# Reshaping a nanobody against an iron-sulfur cluster assembly protein

The starting design is a 122-residue nanobody that sits against a helix and neighboring strands of a bacterial iron-sulfur cluster assembly accessory protein. All structures and binding effects here are computed, and only experiments could confirm them.

Target: MNIQLTKKAVEKVLQFMEAQSESQHLRLSVSGQTAKEYLYQFLLDQEVKESDILVPQESFSVLIQKDDQEKLHGATIDWIESVSGSGFHVENPNKPTNNLDSPIAIKVQEILDQDINPGVASHGGHIELLDVIDGRAYVKMSGGCQGCGSAQATLKGGVEQRIKQLVPEIQEVVDTTDHASGSNPYYSS

Starting nanobody: QVQLQESGGGLVQAGGSLRLSCAASGTTFSRHIMGWYRQAPGKERELVASITIRGRTDYADSVKGRFTISRDNAKNTVYLQMNSLKPEDTAVYYCAVEEFSPGVNLTSKDYWGQGTQVTVSS

This is the structural model for those sequences.
Amino acid sequence: MNIQLTKKAVEKVLQFMEAQSESQHLRLSVSGQTAKEYLYQFLLDQEVKESDILVPQESFSVLIQKDDQEKLHGATIDWIESVSGSGFHVENPNKPTNNLDSPIAIKVQEILDQDINPGVASHGGHIELLDVIDGRAYVKMSGGCQGCGSAQATLKGGVEQRIKQLVPEIQEVVDTTDHASGSNPYYSS
Amino acid sequence: QVQLQESGGGLVQAGGSLRLSCAASGTTFSRHIMGWYRQAPGKERELVASITIRGRTDYADSVKGRFTISRDNAKNTVYLQMNSLKPEDTAVYYCAVEEFSPGVNLTSKDYWGQGTQVTVSS
Repeated sequence: MNIQLTKKAVEKVLQFMEAQSESQHLRLSVSGQTAKEYLYQFLLDQEVKESDILVPQESFSVLIQKDDQEKLHGATIDWIESVSGSGFHVENPNKPTNNLDSPIAIKVQEILDQDINPGVASHGGHIELLDVIDGRAYVKMSGGCQGCGSAQATLKGGVEQRIKQLVPEIQEVVDTTDHASGSNPYYSS
Repeated sequence: QVQLQESGGGLVQAGGSLRLSCAASGTTFSRHIMGWYRQAPGKERELVASITIRGRTDYADSVKGRFTISRDNAKNTVYLQMNSLKPEDTAVYYCAVEEFSPGVNLTSKDYWGQGTQVTVSS
């Protein structure tokens, strides 16, 4: 397992550990993905679980879940400064793979672009297609579409019905907050 | 919200001393790294000294042995004692504070003072 940190990132990890009195590990996890990139979460953690890979550094260790090994192999952790704040960033040679070039996915994308998103955009919303796998269309709902449980469920149901009408190969639409049927590779909280 | 106010700058002869102070409002020093930076005309801003939450200090090579950074958490203030001043120390000195936000995704935010002029004449 090969994970690198820049000198600046190492310095910042040590500064965070000094600010919090009881941590020896930097946990890096893949918390989700878009169509183009993985999403990451950083924590200071004392607990090493059986499912963890421990990657030693000079003054601390990086914890990675075994399931994330292929997604994170060869990644570099850096610290990025900006006017709105500073934080860790991952330069990752690995990209999410998807089926968005498939004929079915192209049809779904056209419906989102031409029919559904114009309607939701007037209320500040947007629906991003992340993938199509085995008759399931995975989507991320953002802007005005987020954070409102029953309204989000109603919108998802309407989007699902419209897509199924026009693309019969699609049997389900799955949102990034939906645990549906045991697995959602695009789940994020 | 967080505001930093420097004081103690001015004109001094080479070999002299100054003590800079930086008082913070809108926060209480707890999870903060503090530092002094300087910028001479036509040059980039450079770190002069820093002090961590637990009091570890770091200094630019050009000021080691002459400058001392310290903090007084009860007064919400960080200091820079500058001894054996040289004309090359002439610059605007800025106080900076980095506030750490623990929890998910480990972020920080930087706050800067307005600066105080230090002029060292030969």

Numbering runs sequentially along each chain, without an antibody numbering scheme. The nanobody's CDR1 and CDR2 loops meet the target helix at Gln15, Glu18 and Ala19. CDR3 spans helix and strands, with its Glu98 forming a salt bridge to target Lys12 and its Leu106 lying in a hydrophobic patch.

Each step changes the parent, meaning the best design so far.

## F100V, S101G, N105T and S108K

What happens when four CDR3 residues change together? Phe100 rests against target Gln15 and Phe16, and Ser101 grazes Phe16. Asn105 hydrogen-bonds to the backbone of target Phe42, while Ser108 lies against target Trp79 and pairs backbones with Ser86.

The variant scores far below the parent and has no reliable pose. A smaller residue at 100 and a more flexible one at 101 may loosen the loop, but the effects cannot be separated.

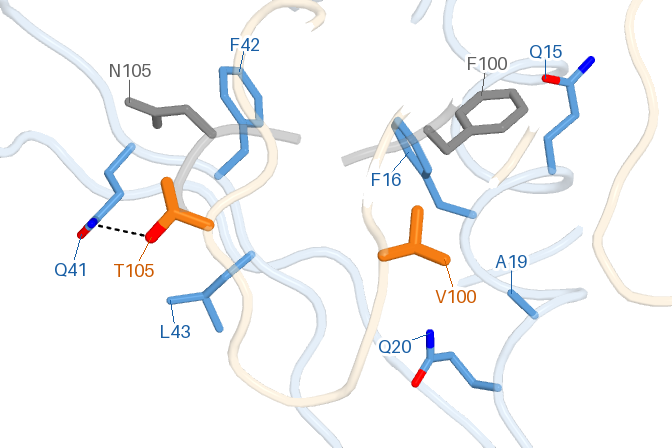
N105T and F100V near target Gln15, Phe16 and Phe42, with old side chains gray, new ones orange and target residues blue. The close-ups each come from a single predicted structure, whose polar contacts are dashed; the description keeps to bonds found in a majority of the models.

## R31Y, I53H, R56Y and S108D

How do three aromatic rings and an acid fare? Binder Arg31 brushes target Ala19, Ile53 sits against it, and Arg56 skims target Glu18. Ser108 adjoins target Trp79.

Predicted binding is much weaker, with no dependable placement. The rings might crowd the helix, or aspartate might suit Trp79 poorly.

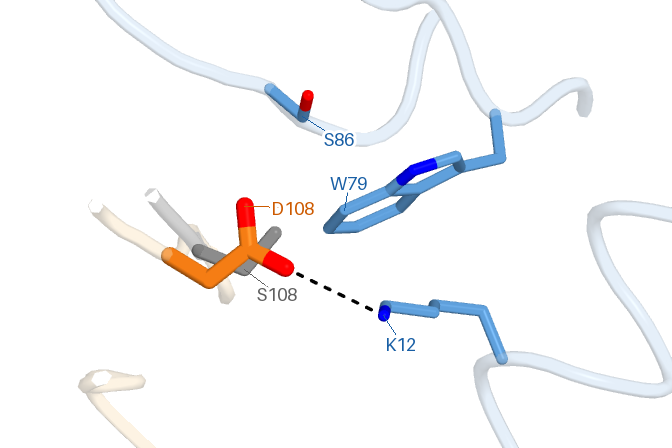
S108D beside target Lys12, Trp79 and Ser86.

## T52K and L106T

What do lysine and threonine do at these sites? Binder Thr52 hydrogen-bonds to target Glu18, and Leu106 nestles among target Phe16, Phe42, Leu43, Leu44 and Phe88.

The pair is predicted to be strongly deleterious, and the pose becomes uncertain. Threonine is probably too short and polar for that patch, though lysine may contribute.

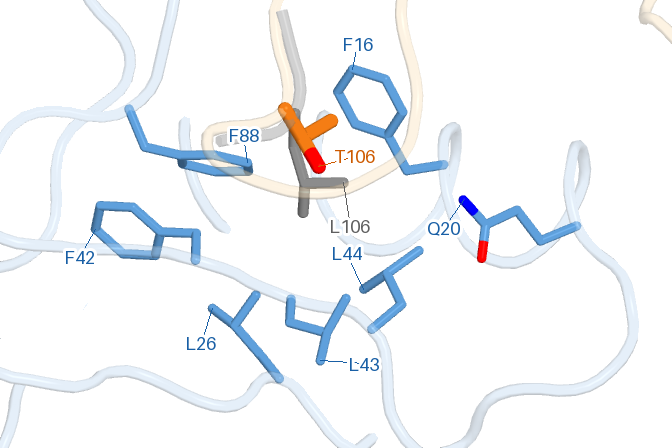
L106T among target Phe16, Phe42, Leu43, Leu44 and Phe88.

## R54L and F100K

Does it matter where the positive charge sits? This step removes it from Arg54, which lies along target Glu18, and adds it at Phe100, against target Gln15 and Phe16.

The design underperforms badly in silico and finds no convincing pose. It plausibly loses a favorable charge near Glu18 while forcing one against a hydrophobic ring.

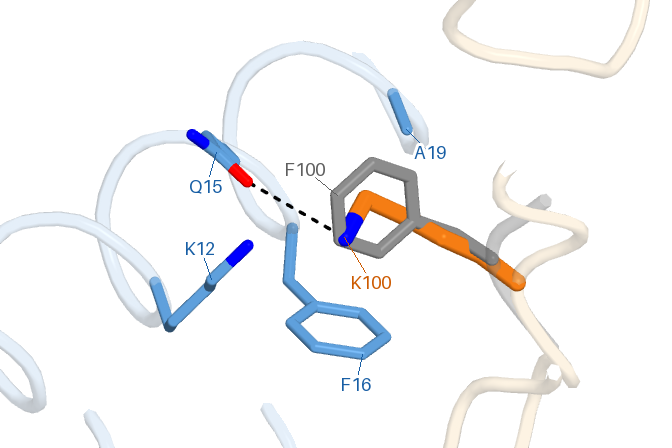
F100K near target Lys12, Gln15 and Phe16.

## R31L and I33V

How does CDR1 respond to smaller, nonpolar residues? Arg31 only brushes target Ala19, while Ile33 leans on target Gln15.

The predicted effect is about neutral, so the parent stays. Leu31 makes no lasting contact and Val33 just reaches Gln15. Binder His32 now meets Gln15 and Ala19 and hydrogen-bonds to the Gln15 backbone, perhaps offsetting lost contacts from Ile53 to target Ala19 and from Pro102 to target Gln20.

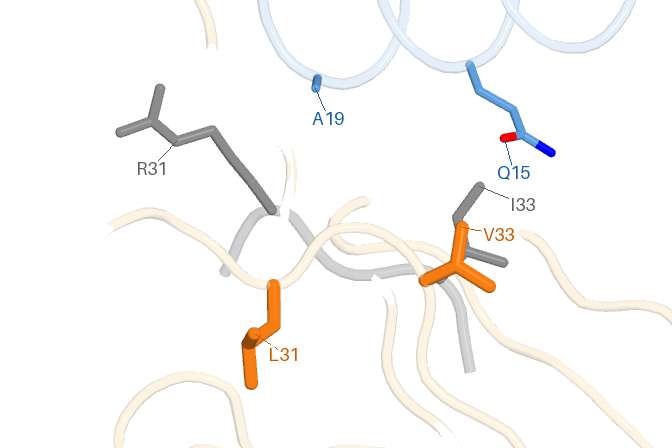
I33V and R31L near target Gln15 and Ala19.

## I33L, V104D, L106S and S108L

What if hydrophobic and polar groups are redistributed? Binder Ile33 meets target Gln15, Val104 meets Gln41, Leu106 fills the hydrophobic patch, and Ser108 adjoins Trp79.

This combination scores far below the parent, without a trustworthy pose. A small polar residue at 106 is again a suspect, although it is not tested alone.

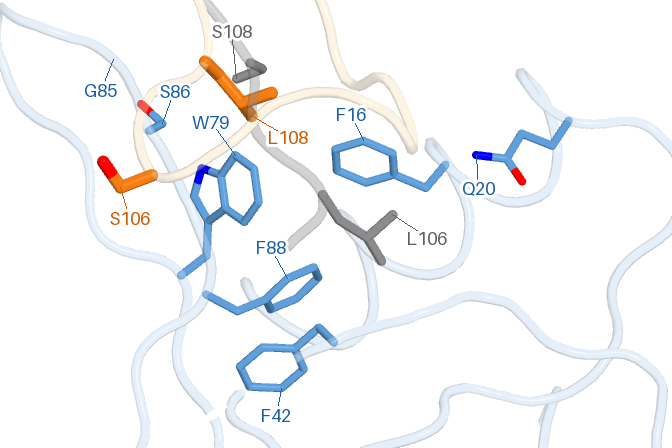
L106S and S108L laid onto the parent's pose, near target Phe16, Phe42, Trp79 and Phe88.

## G103W

What does a large ring do in place of glycine? Gly103, in CDR3, lightly touches target Phe42 and Leu43.

The predicted effect is strongly negative, and no pose can be assigned with confidence. In this parent, the loop may need glycine's flexibility or lack room for tryptophan.

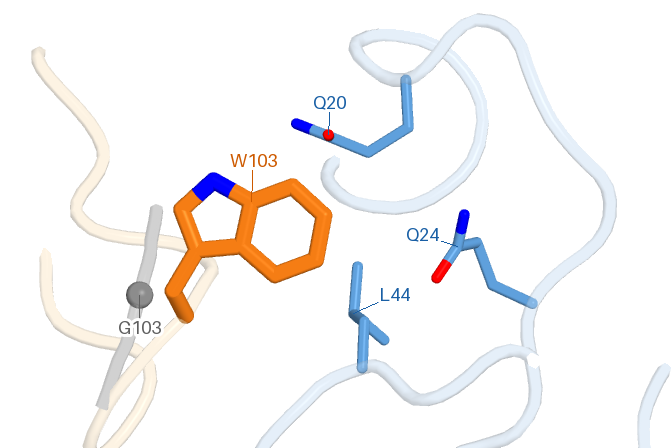
G103W near target Gln20, Gln24 and Leu44.

## I53P, G103W, N105D and S108E

How does that tryptophan fare alongside a proline and two acids? Binder Ile53 contacts target Ala19, Gly103 skims Phe42 and Leu43, Asn105 bonds to the Phe42 backbone, and Ser108 pairs with Ser86.

Predicted binding is again much weaker, and the placement is unresolved. G103W could account for this alone, so little can be inferred about the others.

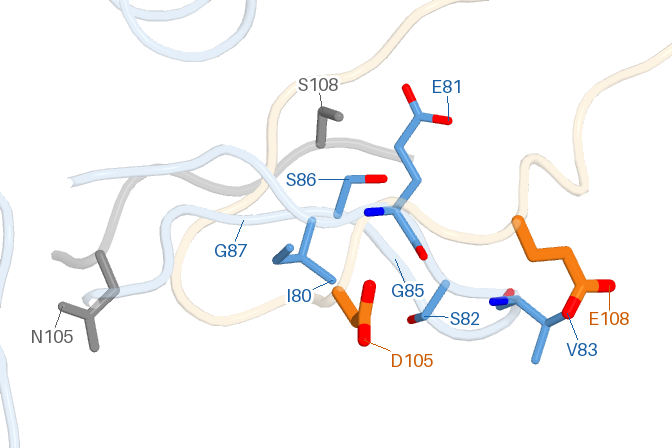
N105D and S108E laid onto the parent's pose, near target Glu81, Ser86 and Gly87.

## T52K and L106F

What if Lys52 comes with an aromatic residue at 106? The changes replace Thr52, bonded to target Glu18, and Leu106, in the hydrophobic patch.

The variant scores below the parent but keeps a defined pose. Phe106 reaches the same target residues as leucine, whereas Lys52 only grazes Gln15 and Glu18, losing the hydrogen bond. Binder Pro102 also leaves target Gln20. Since T52K with L106T fares far worse, the patch appears to prefer a large hydrophobic residue.

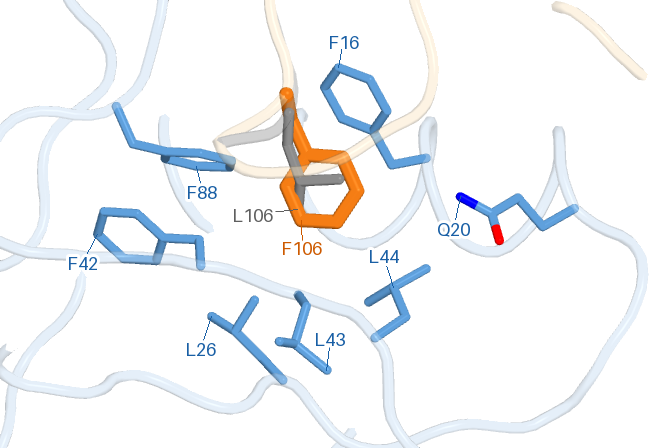
L106F among target Phe16, Phe42, Leu43, Leu44 and Phe88.

## R31K, V104N, T107S and S108D

How much do fairly modest substitutions matter? Binder Arg31 brushes target Ala19, Val104 meets Gln41, Thr107 skims Phe16, Trp79 and Ser86, and Ser108 engages Trp79 and Ser86.

Together they are predicted to be highly deleterious, leaving the pose in doubt. Every variant replacing Ser108 has fared poorly, which suggests a fit suited to serine, though other changes are always present.

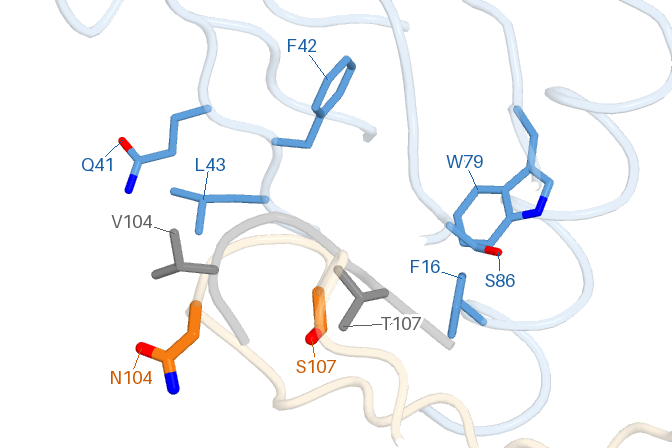
V104N and T107S near target Phe16, Gln41, Trp79 and Ser86.

## V104S

What does a small hydroxyl group do at 104? Binder Val104 rests against target Gln41.

Predicted binding is stronger, and this design becomes the parent. Ser104 only brushes target Phe42 and Leu43. Binder Pro102 leaves Gln20, Asn105 loses a hydrogen bond to the Phe42 backbone, and Asp110 approaches the like-charged target Glu81. These contacts do not explain the gain.

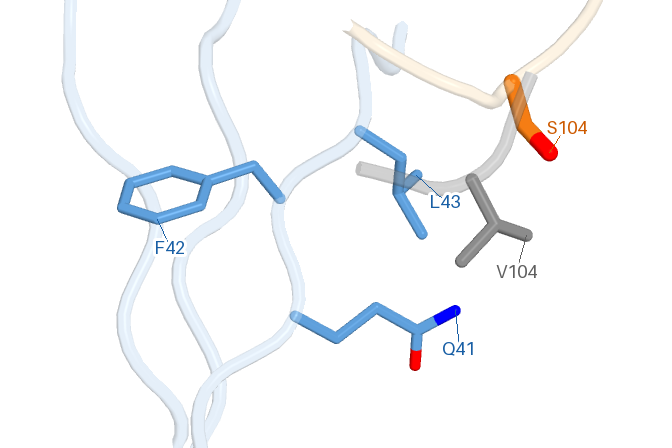
V104S beside target Gln41, Phe42 and Leu43.

## R31Y, F100T, S101T and T107M

How does the new parent take these four changes? Its Arg31 hydrogen-bonds to the backbone of target Ala19, and Phe100 covers Gln15 and Phe16. Ser101 and Thr107 both graze target Phe16, with Thr107 also near Trp79 and Ser86.

The variant falls far short of the parent in silico and lacks a credible pose. Threonine at 100 may cover Phe16 poorly, and losing arginine's bond could add to the cost.

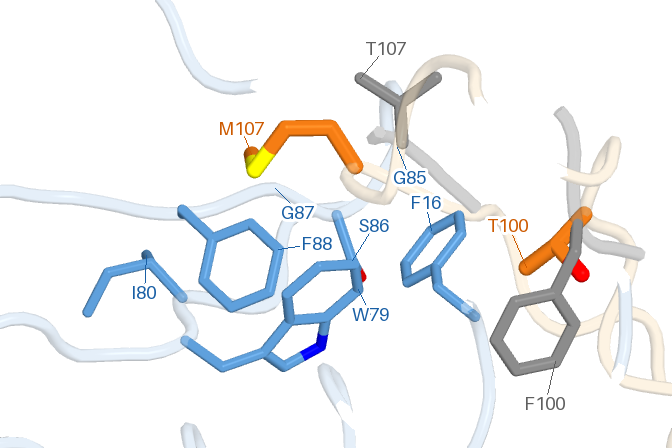
T107M and F100T laid onto the parent's pose, near target Phe16, Trp79 and Phe88.

## I33V and F100L

What comes of trimming two hydrophobic side chains? Binder Ile33 and Phe100 both touch target Gln15, and Phe100 also meets Phe16.

The predicted effect is positive, and both changes carry forward. Val33 and Leu100 keep those contacts. Binder Pro102 now meets Phe16, the Arg54 backbone bonds to target Glu18, Asn105 regains its bond to Phe42, and Asp110 no longer sits close to Glu81. Slimmer side chains may let the loops settle better, though neither change is isolated.

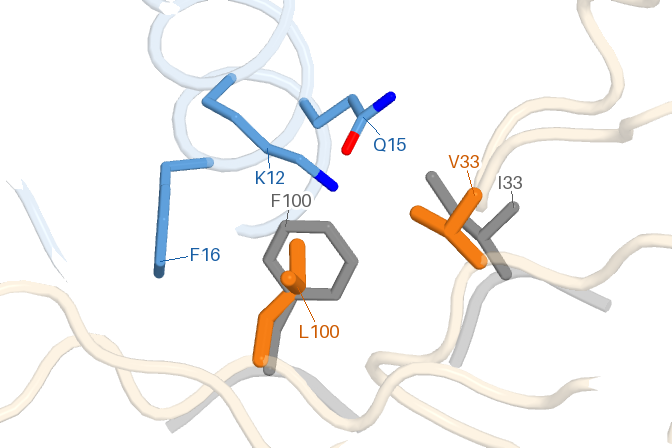
F100L and I33V near target Lys12, Gln15 and Phe16.

## F29I, I53P, G103W and D110R

What happens when the changes fall mostly outside the contact surface? Binder Phe29, Gly103 and Asp110 have no persistent target contact in this parent. Ile53 lies against target Glu18 and Ala19, its backbone bonding to Glu18.

This design outperforms the parent in silico and replaces it. Arg110 forms a salt bridge with target Glu81, a plausible source of the gain despite nearby target Lys12. Pro53 keeps the packing but cannot donate a backbone hydrogen bond, and binder Arg54 loses a bond to the Glu18 backbone. Ile29 and Trp103 make no steady contact, so tolerance of tryptophan seems to depend on the surrounding sequence.

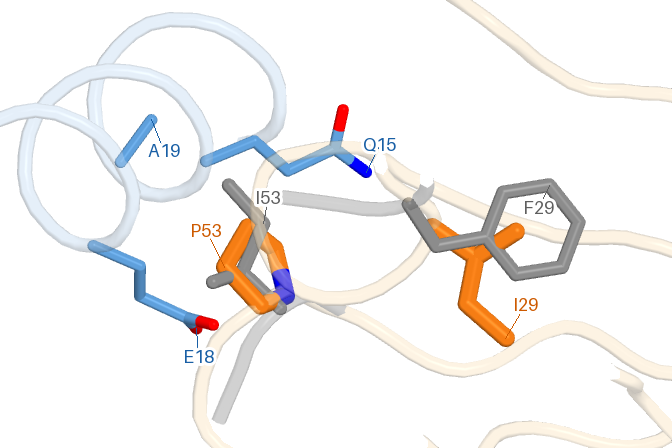
I53P and F29I, shown with target Gln15, Glu18 and Ala19.

## V33H

How does a polar ring suit position 33? Binder Val33 sits against target Gln15.

Predicted binding is much weaker, so the parent stays. His33 hardly reaches Gln15, and binder Pro53 loses Glu18 and Ala19, although Arg54 recovers its bond to the Glu18 backbone. The ring probably shifts neighboring CDR2 on the helix.

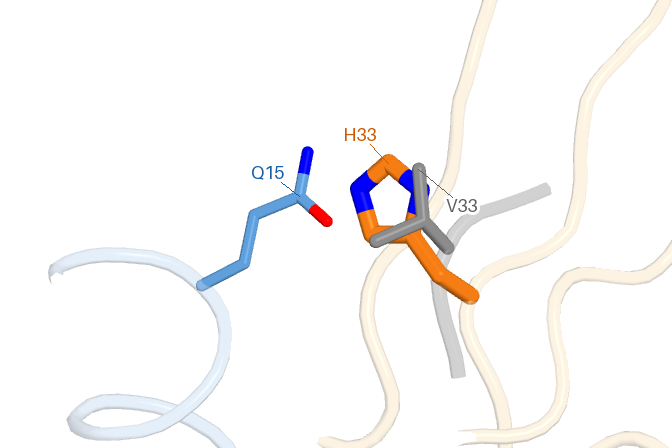
V33H beside target Gln15.

## What this target wants

The best design carries F29I, I33V, I53P, F100L, G103W, V104S and D110R. It scores far above the start, with a confidently predicted interface.

Final nanobody: QVQLQESGGGLVQAGGSLRLSCAASGTTISRHVMGWYRQAPGKERELVASITPRGRTDYADSVKGRFTISRDNAKNTVYLQMNSLKPEDTAVYYCAVEELSPWSNLTSKRYWGQGTQVTVSS

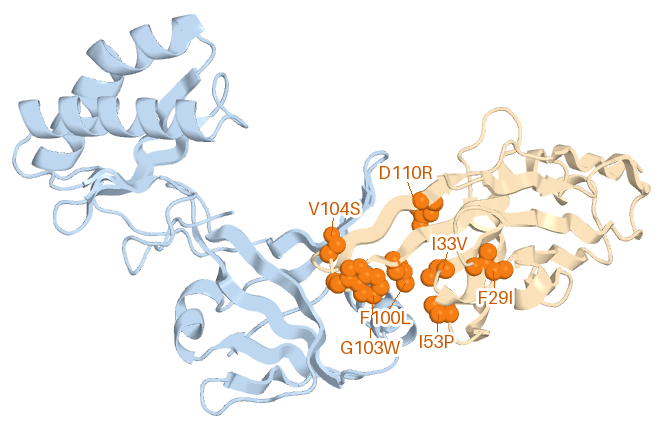
The final complex, with the target pale blue, the binder pale orange and side chains that differ from the start as orange spheres.

The predictions favor a hydrophobic core, with binder Leu106 in the patch around target Phe16, Phe42 and Phe88, and Leu100 and Pro102 against Phe16. Along the helix, they favor a compact aliphatic residue at 33 for Gln15, while Thr52, Pro53 and Arg54 gather around Glu18.

On the strands, the best design retains backbone hydrogen bonds from binder Asn105 to target Phe42 and from Ser108 to Ser86, and serine is preferred over valine at 104. Complementary charges pair binder Glu98 with target Lys12, and Arg110 with Glu81.

The predictions disfavor histidine at 33 and, on evidence from combined changes, small polar residues at 106, short or charged residues at 100, lysine at 52 and replacements for Ser108. Tryptophan at 103 needs checking in each new sequence context.